# Binder Substitutions Across the Loop and Helix Face of a Bacterial Response Regulatory Domain

The most distinctive feature of this site is a tyrosine carried on a surface loop, between an alanine and a glycine. It belongs to a response regulatory domain-containing protein from Candidatus Schekmanbacteria, a member of the family that relays signals in bacterial two-component systems.

Target sequence: MEEKKSVLIVEDDDLYRDFLIKYFTKRSFEVTAVQNGLEGFNEVEKKEFDLVLTDIRMPVMDGIEFLKKLKDNNKTPKVVVLTAYGEMNSYVKVLNLGAFDYLHKPVDINELSAVVDKILGL

That tyrosine is Y85. Around it lie acidic E87, basic R57, K93 and K105, and a helix and strand region containing L95, D101, E111 and V115. The binder is an antibody Fv. Its residues carry the prefix H: or L: for the heavy or light chain, numbered sequentially along each chain; residues without a prefix belong to the target.

Starting design, heavy then light chain: VH: EVKLEESGGGLVQPGRSMKLSCVASGFTFSDDFMNWVRQSPEKGLEWIAQIASKTFEYETYYSDSVKGRFTISRDDSKSSVYLQMKNLRSEDMGIYYCTWFYGKFSNWGQGTSVTVSS VL: DVVMTQTPLSLPVSLGDQASISCRSSQSLQLENGPALLHWYLQKPGQSPKLLIHRASFRASGVPDRFSGSGSGTDFTLKISRVEAEDLGVYFCSQTFTPQRTFGGGTKLELK

Computed backbone of the complex, before any changes:
């Protein structure tokens, strides 16, 4: 309970990425932030993260491709997907690819906290 | 403001065809999945069909009760979704809603009534 | 198809009462430790359904905090801490875990 948690943020939007960095920094996380799924995968290859937040819609490598690459390479971080899509069958697909939950943008801080706390047992 | 408006319902004889339309506004239509749901006194709410966004190659899904008879389609340039209904049966009677769901938001249109009667 | 069973079918109340509605599914609506893909709707007379709760426990935008959802696996509950006149109508649960999405039969919340 005293160990600092680590989070990887995979988000291409500069303002939204900065918002997430500030949120997790205030919660005393060690924060790593990147702009696409390829960079995200490279970071997961370097070290383990307690939590990964990834957008679905991104240039270079989107969030679905990122999740597939993690699974294909036997990486099992706790992933939460950020989505701008409505009700769609892809939520089951991302959960079957190993995502732990999803959050709809714009993200409500209370909803984000509830999901993060549940996943990390806080 | 998100708004969905269905049209095209009415009276139809069994075995005939009908096409429903839904026009959307107030969100990025091309990025969202769209659905049709019907409501009848006998069966309540029934999901009918879904069509994915362009990003997911417009993949379509159907309930078993309509598979092979109904076709969902969309035209992103007109912010519209359609339901082509062929070989209509009495059990297809009901109010048909175009639906959109986005996290903590949802929208259902007002519905368009389909009556199947000889 | 996943069968969604709601109880009670009718729930007569007085304004200010607590109300509790149950939804049971014929199979689990979640992967192990994953989110439950169970949602609650209210349909007021003459209106289309409106989302109240998504993923079992998260309130939709604009839904008052007197509405709360709970449950996991196959058993889910919607609670209203103090019923108001605007809460009257038919409540539906819905699952999106399977491609064949299904709804419960509804629970009518009505005045005694």
């Amino acid at each position: 309970m005293e160990e600092k948690k680590s989070v990887l943020i995979v988000e291409d939007d500069d303002l939204y990425r900065d918002f997430l960095i500030k949120y997790f920094t205030k919660r005393s996380f060690e924060v790593t932030a990147v702009q696409n799924g390829l960079e995200g995968f490279n970071e997961v290859e370097k070290k383990e993260f307690d939590l990964v937040l990834t957008d679905i819609r991104m240039p270079v490598m989107d969030g679905i491709e990122f999740l597939k690459k993690l699974k294909d390479n036997n990486k099992t971080p706790k992933v939460v997907v950020l989505t701008a899509y409505g009700e769609m069958n892809s939520y089951v697909k991302v959960l079957n690819l190993g995502a732990f939950d999803y959050l709809h943008k714009p993200v409500d801080i209370n909803e984000l906290s509830a999901v993060v706390d549940k996943i990390l047992g806080l | 403001e998100v708004k969905l408006e269905e049209s095209g319902g009415g009276l139809v004889q069994p075995g005939r065809s009908m096409k429903l339309s839904c026009v959307a506004s107030g969100f990025t239509f091309s990025d969202d999945f769209m659905n049709w749901v019907r409501q009848s006194p006998e069966k309540g709410l029934e999901w009918i069909a879904q069509i994915a966004s362009k990003t997911f190659e417009y993949e379509t899904y159907y309930s078993d009760s309509v598979k092979g008879r109904f076709t969902i389609s969309r035209d992103d340039s007109k912010s519209s979704v359609y339901l082509q209904m062929k070989n209509l049966r009495s059990e297809d009677m009901g109010i048909y809603y175009c639906t959109w769901f986005y996290g903590k938001f949802s929208n259902w249109g007002q519905g368009t009534s389909v009556t199947v009667s000889s | 198809d996943v069968v969604m069973t709601q109880t009670p079918l009718s729930l007569p109340v007085s304004l200010g009462d607590q109300a509790s509605i149950s939804c049971r599914s014929s199979q689990s609506l979640q992967l192990e430790n994953g989110p439950a893909l169970l949602h609650w709707y209210l349909q007021k007379p003459g209106q289309s359904p409106k989302l109240l709760i998504h993923r079992a426990s998260f309130r939709a935008s604009g839904v008052p905090d007197r509405f709360s959802g709970s449950g996991s696996g196959t058993d889910f509950t919607l609670k209203i801490s103090r019923v108001e006149a605007e809460d009257l109508g038919v409540y539906f649960c819905s699952q999106t875990f399977t491609p064949q999405r299904t709804f419960g039969g509804g629970t009518k919340l009505e005045l005694k």

Both the structures and the binding effects described here were computed, and no experiment has yet tested them. Each design was compared with the baseline, the best design so far.

## 1. Design L:G34A

This substitution in CDR-L1 added a single methyl group. In the baseline, L:G34 made only slight contact with F100. Predicted binding was reduced, and the baseline was kept. The model did not place L:A34 reliably, so the contacts offer no explanation for the drop.

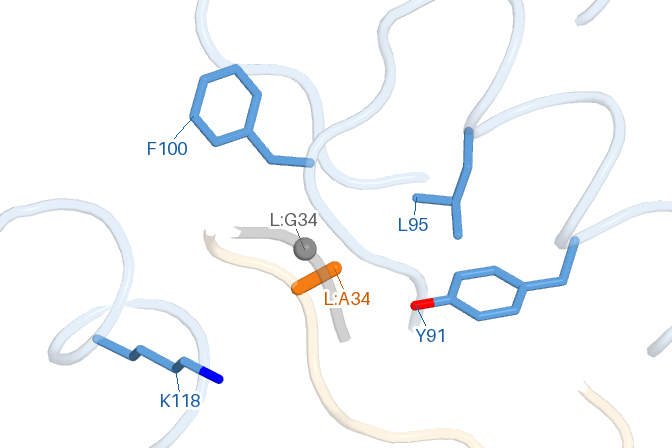
Close-up of L:G34A near Y91, L95, F100 and K118, with the old side chain in gray, the new one in orange and the target's residues in blue. Dashes in these pictures mark polar contacts in a single prediction; the text counts only contacts that most of the models share.

## 2. Design H:Y102R + L:G34A

The CDR-L1 substitution was combined with one in CDR-H3. H:Y102 lay against A84, Y85, G86, H104 and K105, and its side chain H-bonded to the backbone of K105; L:G34 again only grazed F100. The design ranked lower than the baseline, which stayed in place. Neither new residue had a dependable position. Arginine would bring positive charge towards K105, a possible cost, but the two effects cannot be separated.

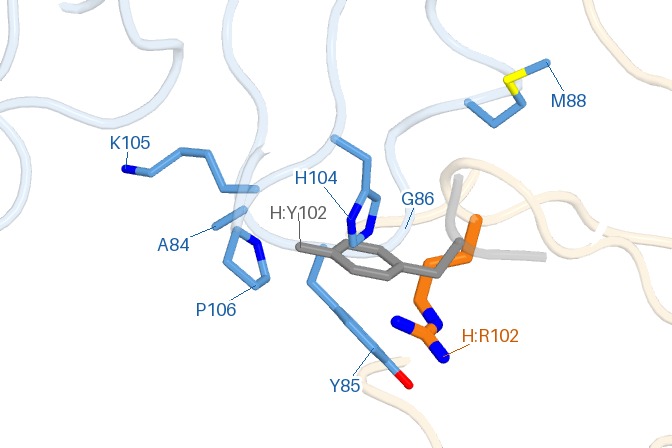
Close-up of H:Y102R near A84, Y85, G86, M88, H104, K105 and P106.

## 3. Design L:N33F + L:P35L

Two CDR-L1 positions changed together. L:N33 had no lasting contact with the target, while L:P35 packed against L95 and D101. Predicted binding was improved, and both substitutions entered the baseline. L:F33 now packed on F100; L:L35 packed on A114 and V115, and its backbone H-bonded to D101. Greater hydrophobic contact probably helped, although the pair does not show which residue mattered more.

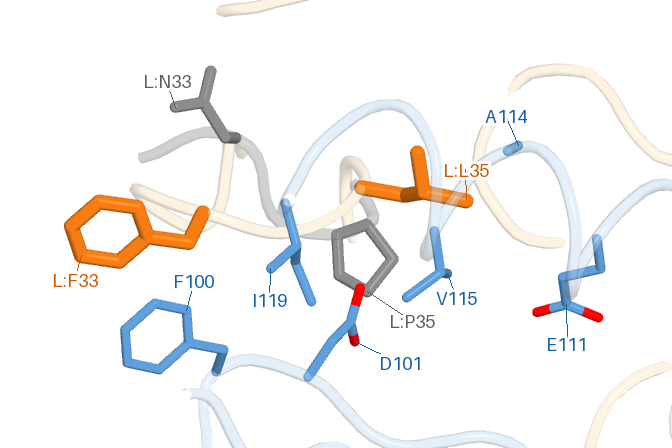
Close-up of L:N33F and L:P35L near F100, D101, E111, A114, V115 and I119, with the old binder laid onto the new pose.

## 4. Design H:G103M + L:F33G

This design enlarged a CDR-H3 glycine and removed the aromatic ring at L:33. In the baseline, H:G103 touched H104 only lightly, and L:F33 packed on F100. The predicted effect was strongly negative, so neither substitution was kept. No reliable arrangement emerged for either new residue. Loss of the phenylalanine surface beside F100 may have contributed, but the methionine could equally be responsible.

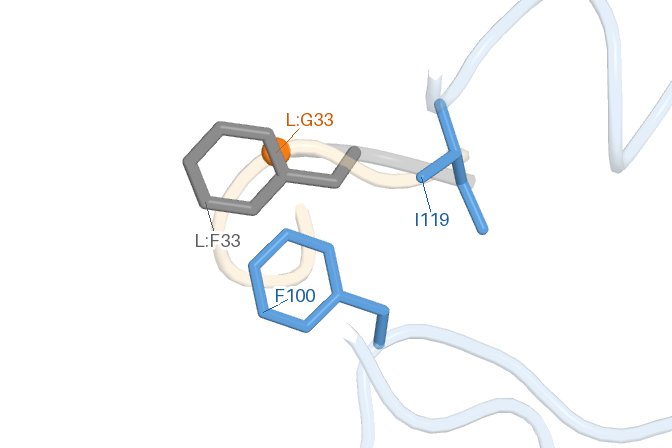
Close-up of L:F33G near F100 and I119.

## 5. Design H:K104R

One basic residue replaced another in CDR-H3. H:K104 formed a salt bridge with D108. Predicted binding was essentially unchanged, and the baseline kept its lysine. The side chain of H:R104 H-bonded to the backbone of P106 instead of holding the salt bridge. The retained positive charge probably explains why so little was lost.

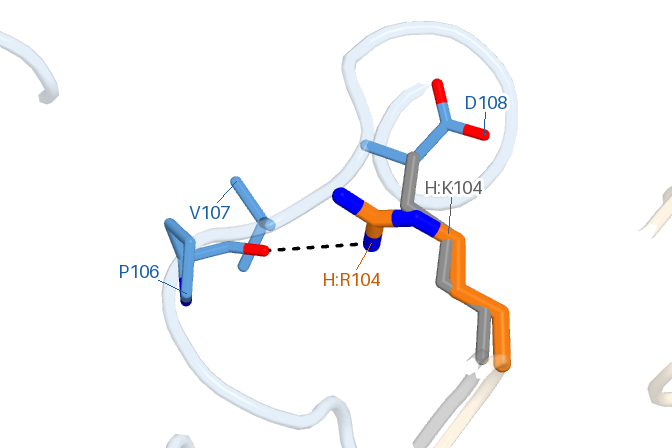
Close-up of H:K104R near P106, V107 and D108.

## 6. Design H:K104R + L:G34A

Here the arginine was joined by alanine at L:34. The baseline still had H:K104 paired with D108, and L:G34 lightly touching F100, D101 and K118. By the model, this design was more likely to bind, and both substitutions were carried forward. H:R104 H-bonded through its side chain to the backbone of P106 and also packed on D108, while L:A34 packed on D101. The salt bridge between L:R101 and E87 was lost. Since H:K104R alone had made no difference, the alanine probably contributed, at least alongside that arginine and the newer L:F33 and L:L35.

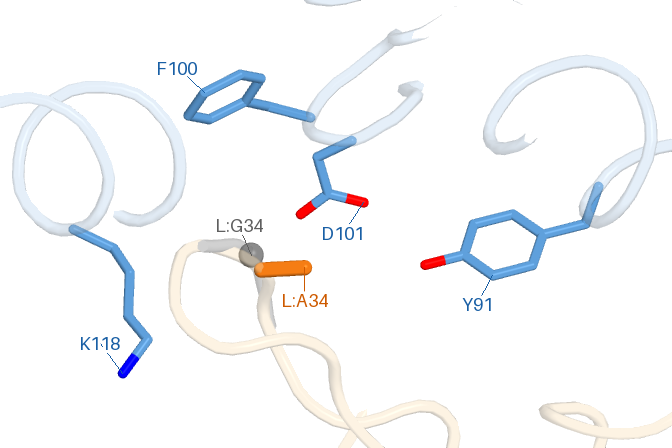
Close-up of L:G34A near Y91, F100, D101 and K118.

## 7. Design H:D32E + H:Y102R

H:D32, in CDR-H1, had no steady target contact. H:Y102 packed on A84, H104 and K105, and its side chain H-bonded to the backbones of T83 and K105. The design ranked far lower, leaving the baseline as it was. H:E32 also lacked a steady contact. H:R102 kept the H-bond to the backbone of K105 and packed on H104, but lost T83 and A84. The missing aromatic surface is a likely reason, though H:D32E was not tested separately.

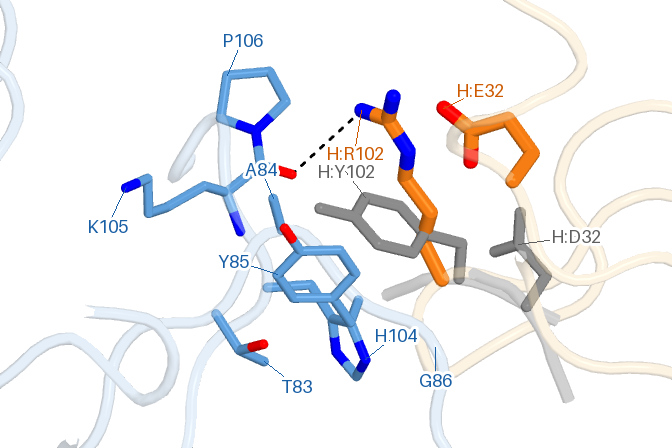
Close-up of H:D32E and H:Y102R near T83, A84, Y85, G86, H104, K105 and P106.

## 8. Design H:F56D + L:A60V + L:P99D

Three CDR positions changed: H:56 in CDR-H2, L:60 in CDR-L2 and L:99 in CDR-L3. H:F56 packed on Y85; L:A60 and L:P99 had no steady contacts. The predicted effect was positive, and all three substitutions joined the baseline. H:D56 formed a salt bridge with R57, L:D99 came lightly against M88, N89 and V92, and L:V60 still touched nothing steadily. Opposite charges at H:D56 and R57 offer a plausible reason, but the individual contributions remain unknown.

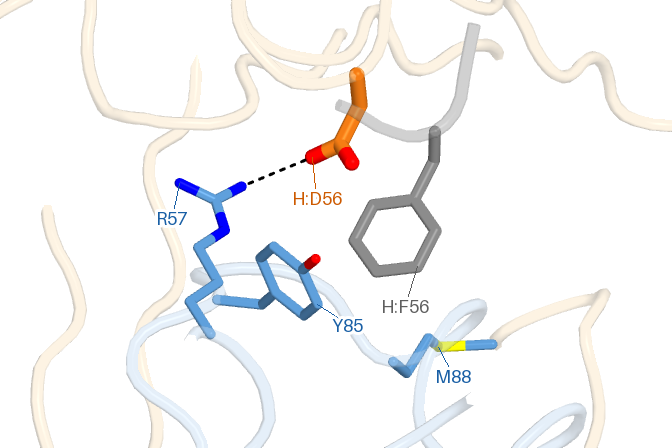
Close-up of H:F56D near R57, Y85 and M88.

## 9. Design H:F101Y + H:R104N

Both substitutions fell in CDR-H3. H:F101 made slight contact with E87, while H:R104 packed on D108 and its side chain H-bonded to the backbone of P106. Predicted binding was reduced, and neither change was retained. H:Y101 gained packing on G86 and E87, yet H:N104 had no steady contact. Losing the positive charge near D108 may have outweighed the gain, though the design does not isolate it.

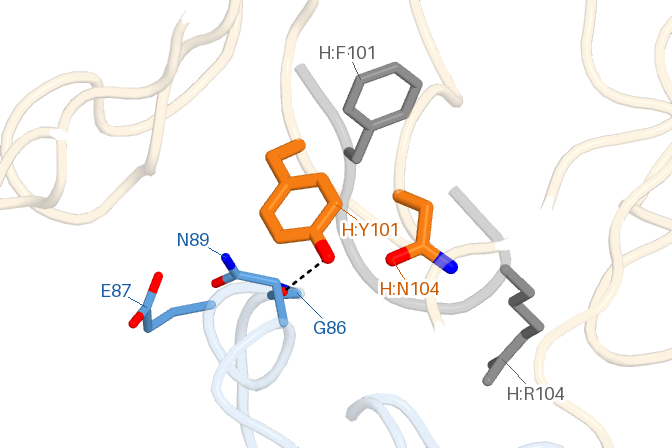
Close-up of H:F101Y and H:R104N near G86, E87 and N89, with the old binder laid onto the new pose.

## 10. Design H:F101Y + L:L35I

Tyrosine at H:101 was now paired with a change of hydrophobic shape in CDR-L1. H:F101 still only skimmed E87; L:L35 packed on A114 and V115, with its backbone H-bonded to D101. The design was much less likely to bind, by the model, and the baseline stood. L:I35 kept every listed contact of the leucine, whereas H:Y101 had none that was steady. H:Y102 also lost its contacts with A84 and K105. The contacts at L:35 therefore do not explain the result.

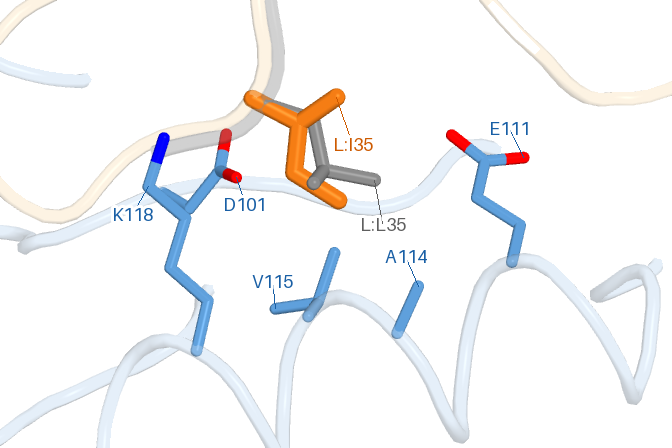
Close-up of L:L35I near D101, E111, A114, V115 and K118.

## 11. Design H:F33M + H:S53R + L:F97Q

This design altered CDR-H1, CDR-H2 and CDR-L3. H:F33 packed on G86, H:S53 had no steady contact, and the backbone of L:F97 H-bonded to Y91. It ranked lower, and the baseline was unaltered. H:M33 packed on G86 and E87. H:R53 packed on Y85 and formed a salt bridge with E87, but also sat near R57, while L:Q97 made only faint contact with Y91. Repulsion between H:R53 and R57 is one possible cost among three untested separately.

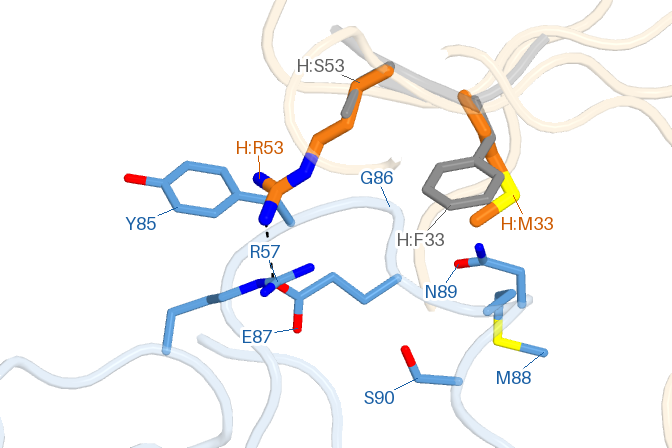
Close-up of H:F33M and H:S53R near R57, Y85, G86, E87, M88, N89 and S90.

## 12. Design L:L31R

A single substitution replaced a hydrophobic residue in CDR-L1 with a basic one. L:L31 packed on L95. Predicted binding was improved, and L:R31 became part of the baseline. The arginine packed on both L95 and Y91, and H:Y61 shifted its H-bond from N89 to K93. The longer side chain's added contact with the aromatic Y91 is the likeliest reason.

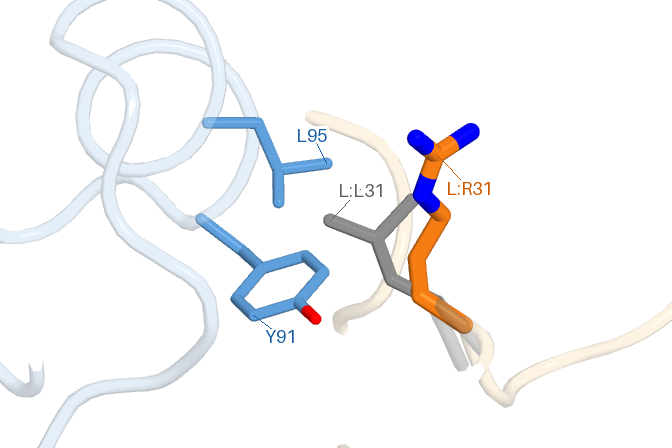
Close-up of L:L31R near Y91 and L95.

## 13. Design H:T55Q + H:Y102Q

A CDR-H2 substitution accompanied another at H:102. H:T55 made slight contact with R57; H:Y102 packed on A84, Y85, H104 and K105, with side-chain H-bonds to the backbones of T83 and K105. The predicted effect was strongly negative, and the baseline was retained. H:Q55 only grazed R57 and E87, and H:Q102 packed on Y85 alone. Loss of the tyrosine's broad aromatic surface probably mattered, though H:T55Q was changed too.

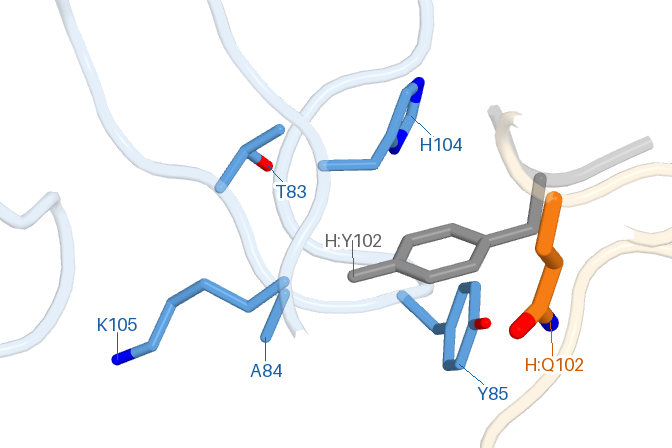
Close-up of H:Y102Q near T83, A84, Y85, H104 and K105.

## 14. Design H:F33L + H:Y102L + H:R104T

Three heavy-chain residues changed. H:F33 packed on G86, E87 and N89; H:Y102 held the contacts just described; H:R104 packed on D108 and reached the P106 backbone. Predicted binding fell sharply, so none was carried forward. H:L33 kept only N89, H:L102 kept Y85 and H104 but no H-bonds, and H:T104 had no steady contact. Smaller, uncharged side chains likely left too little contact, but the shares cannot be divided.

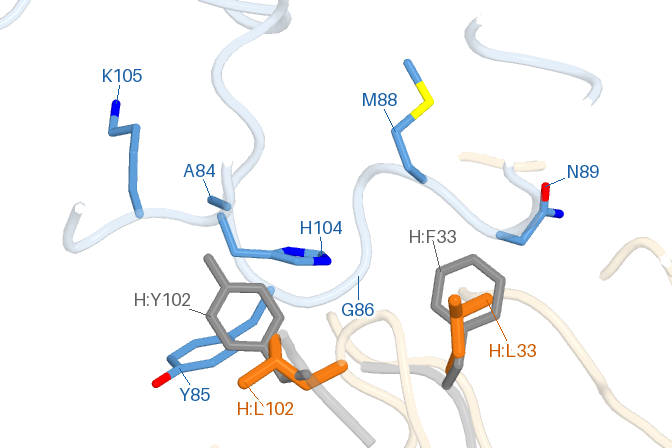
Close-up of H:F33L and H:Y102L near A84, Y85, G86, M88, N89, H104 and K105.

## 15. Design L:R31I

This substitution returned a hydrophobic side chain to L:31, where the arginine packed on Y91 and L95. The design ranked far lower, and the baseline kept L:R31. L:I31 packed on L95 but not Y91. The salt bridge between H:E59 and K93 also disappeared. Losing the arginine's reach to Y91 is a probable cause, although the contacts do not fully account for so large a drop.

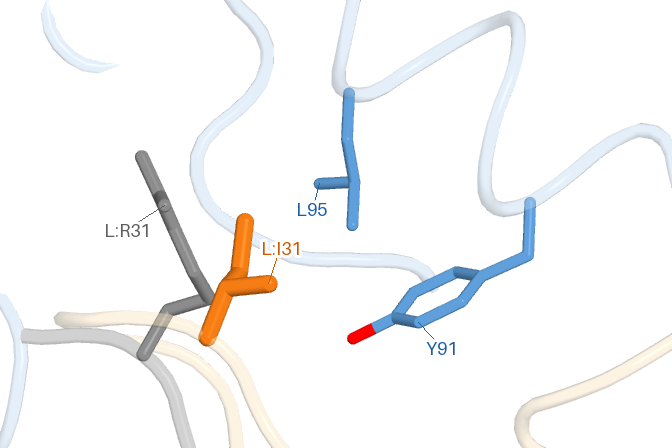
Close-up of L:R31I near Y91 and L95.

## 16. Design L:L35I + L:R55L

L:L35 packed on A114, V115 and K118, and its backbone H-bonded to D101. L:R55, in CDR-L2, formed salt bridges with D101 and E111, and its side chain H-bonded to the backbone of Y102. By the model, this design was far less likely to bind, and the baseline stayed unchanged. Neither new residue was placed with confidence. Leucine cannot replace arginine's charge beside two acids, a likely loss, but L:L35I may also have contributed.

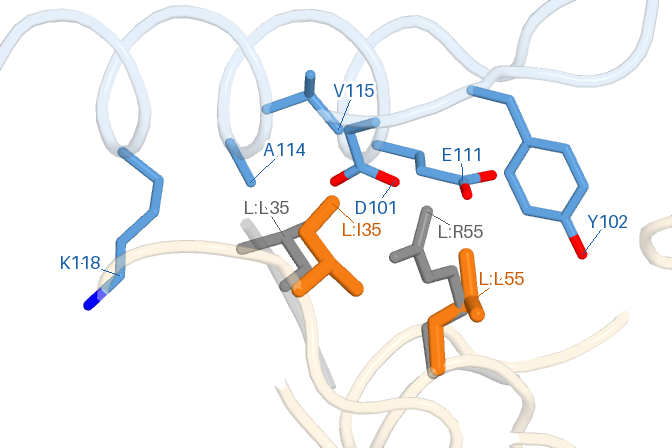
Close-up of L:L35I and L:R55L near D101, Y102, E111, A114, V115 and K118, with the variant laid onto the earlier design's pose.

## The Best Design

The highest-ranked design was the one established by L:L31R. It carried H:F56D, H:K104R, L:L31R, L:N33F, L:G34A, L:P35L, L:A60V and L:P99D, and its predicted binding was far better than that of the starting design.

Final design, heavy then light chain: VH: EVKLEESGGGLVQPGRSMKLSCVASGFTFSDDFMNWVRQSPEKGLEWIAQIASKTDEYETYYSDSVKGRFTISRDDSKSSVYLQMKNLRSEDMGIYYCTWFYGRFSNWGQGTSVTVSS VL: DVVMTQTPLSLPVSLGDQASISCRSSQSLQREFALALLHWYLQKPGQSPKLLIHRASFRVSGVPDRFSGSGSGTDFTLKISRVEAEDLGVYFCSQTFTDQRTFGGGTKLELK

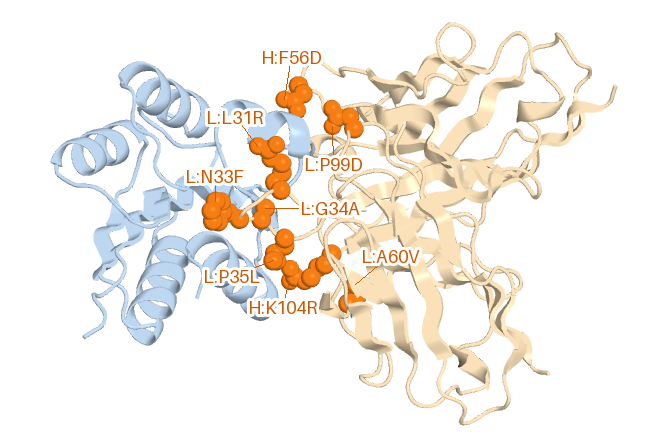
The whole final complex, with the target in pale blue, the binder in pale orange and the side chains that differ from the start as orange spheres.

## What This Target Wants from a Binder

The predictions favor tyrosine at H:102, where an aromatic side chain can pack around A84, Y85, H104 and K105 and H-bond to the backbones of T83 and K105. Arginine, glutamine and leucine there all accompanied lower rankings, always with another substitution. Phenylalanine at H:33 also seems worth keeping, though methionine and leucine were tested only in combinations.

At H:104, a basic side chain suits the surroundings of D108: lysine and arginine ranked alike, while asparagine and threonine appeared only in weaker combinations. At L:31, the evidence is clearer. Arginine, spanning Y91 and L95, was preferred over leucine and isoleucine in single substitutions.

The rest of CDR-L1 favors phenylalanine at L:33 against F100 and leucine at L:35 against A114 and V115, with the caveat that neither was isolated. Alanine at L:34 depended on context, ranking lower in the starting design but higher later with H:K104R. Arginine at L:55 matches acidic D101 and E111, and its replacement is best avoided, though this too was tested only in a pair. Aspartate at H:56 near R57 remains a reasonable but unseparated choice.

Overall, the predictions favor aromatic contact around the Y85 loop, positive charge beside D101, D108 and E111, and hydrophobic packing near F100 and V115. They advise against trimming those side chains or removing their charge.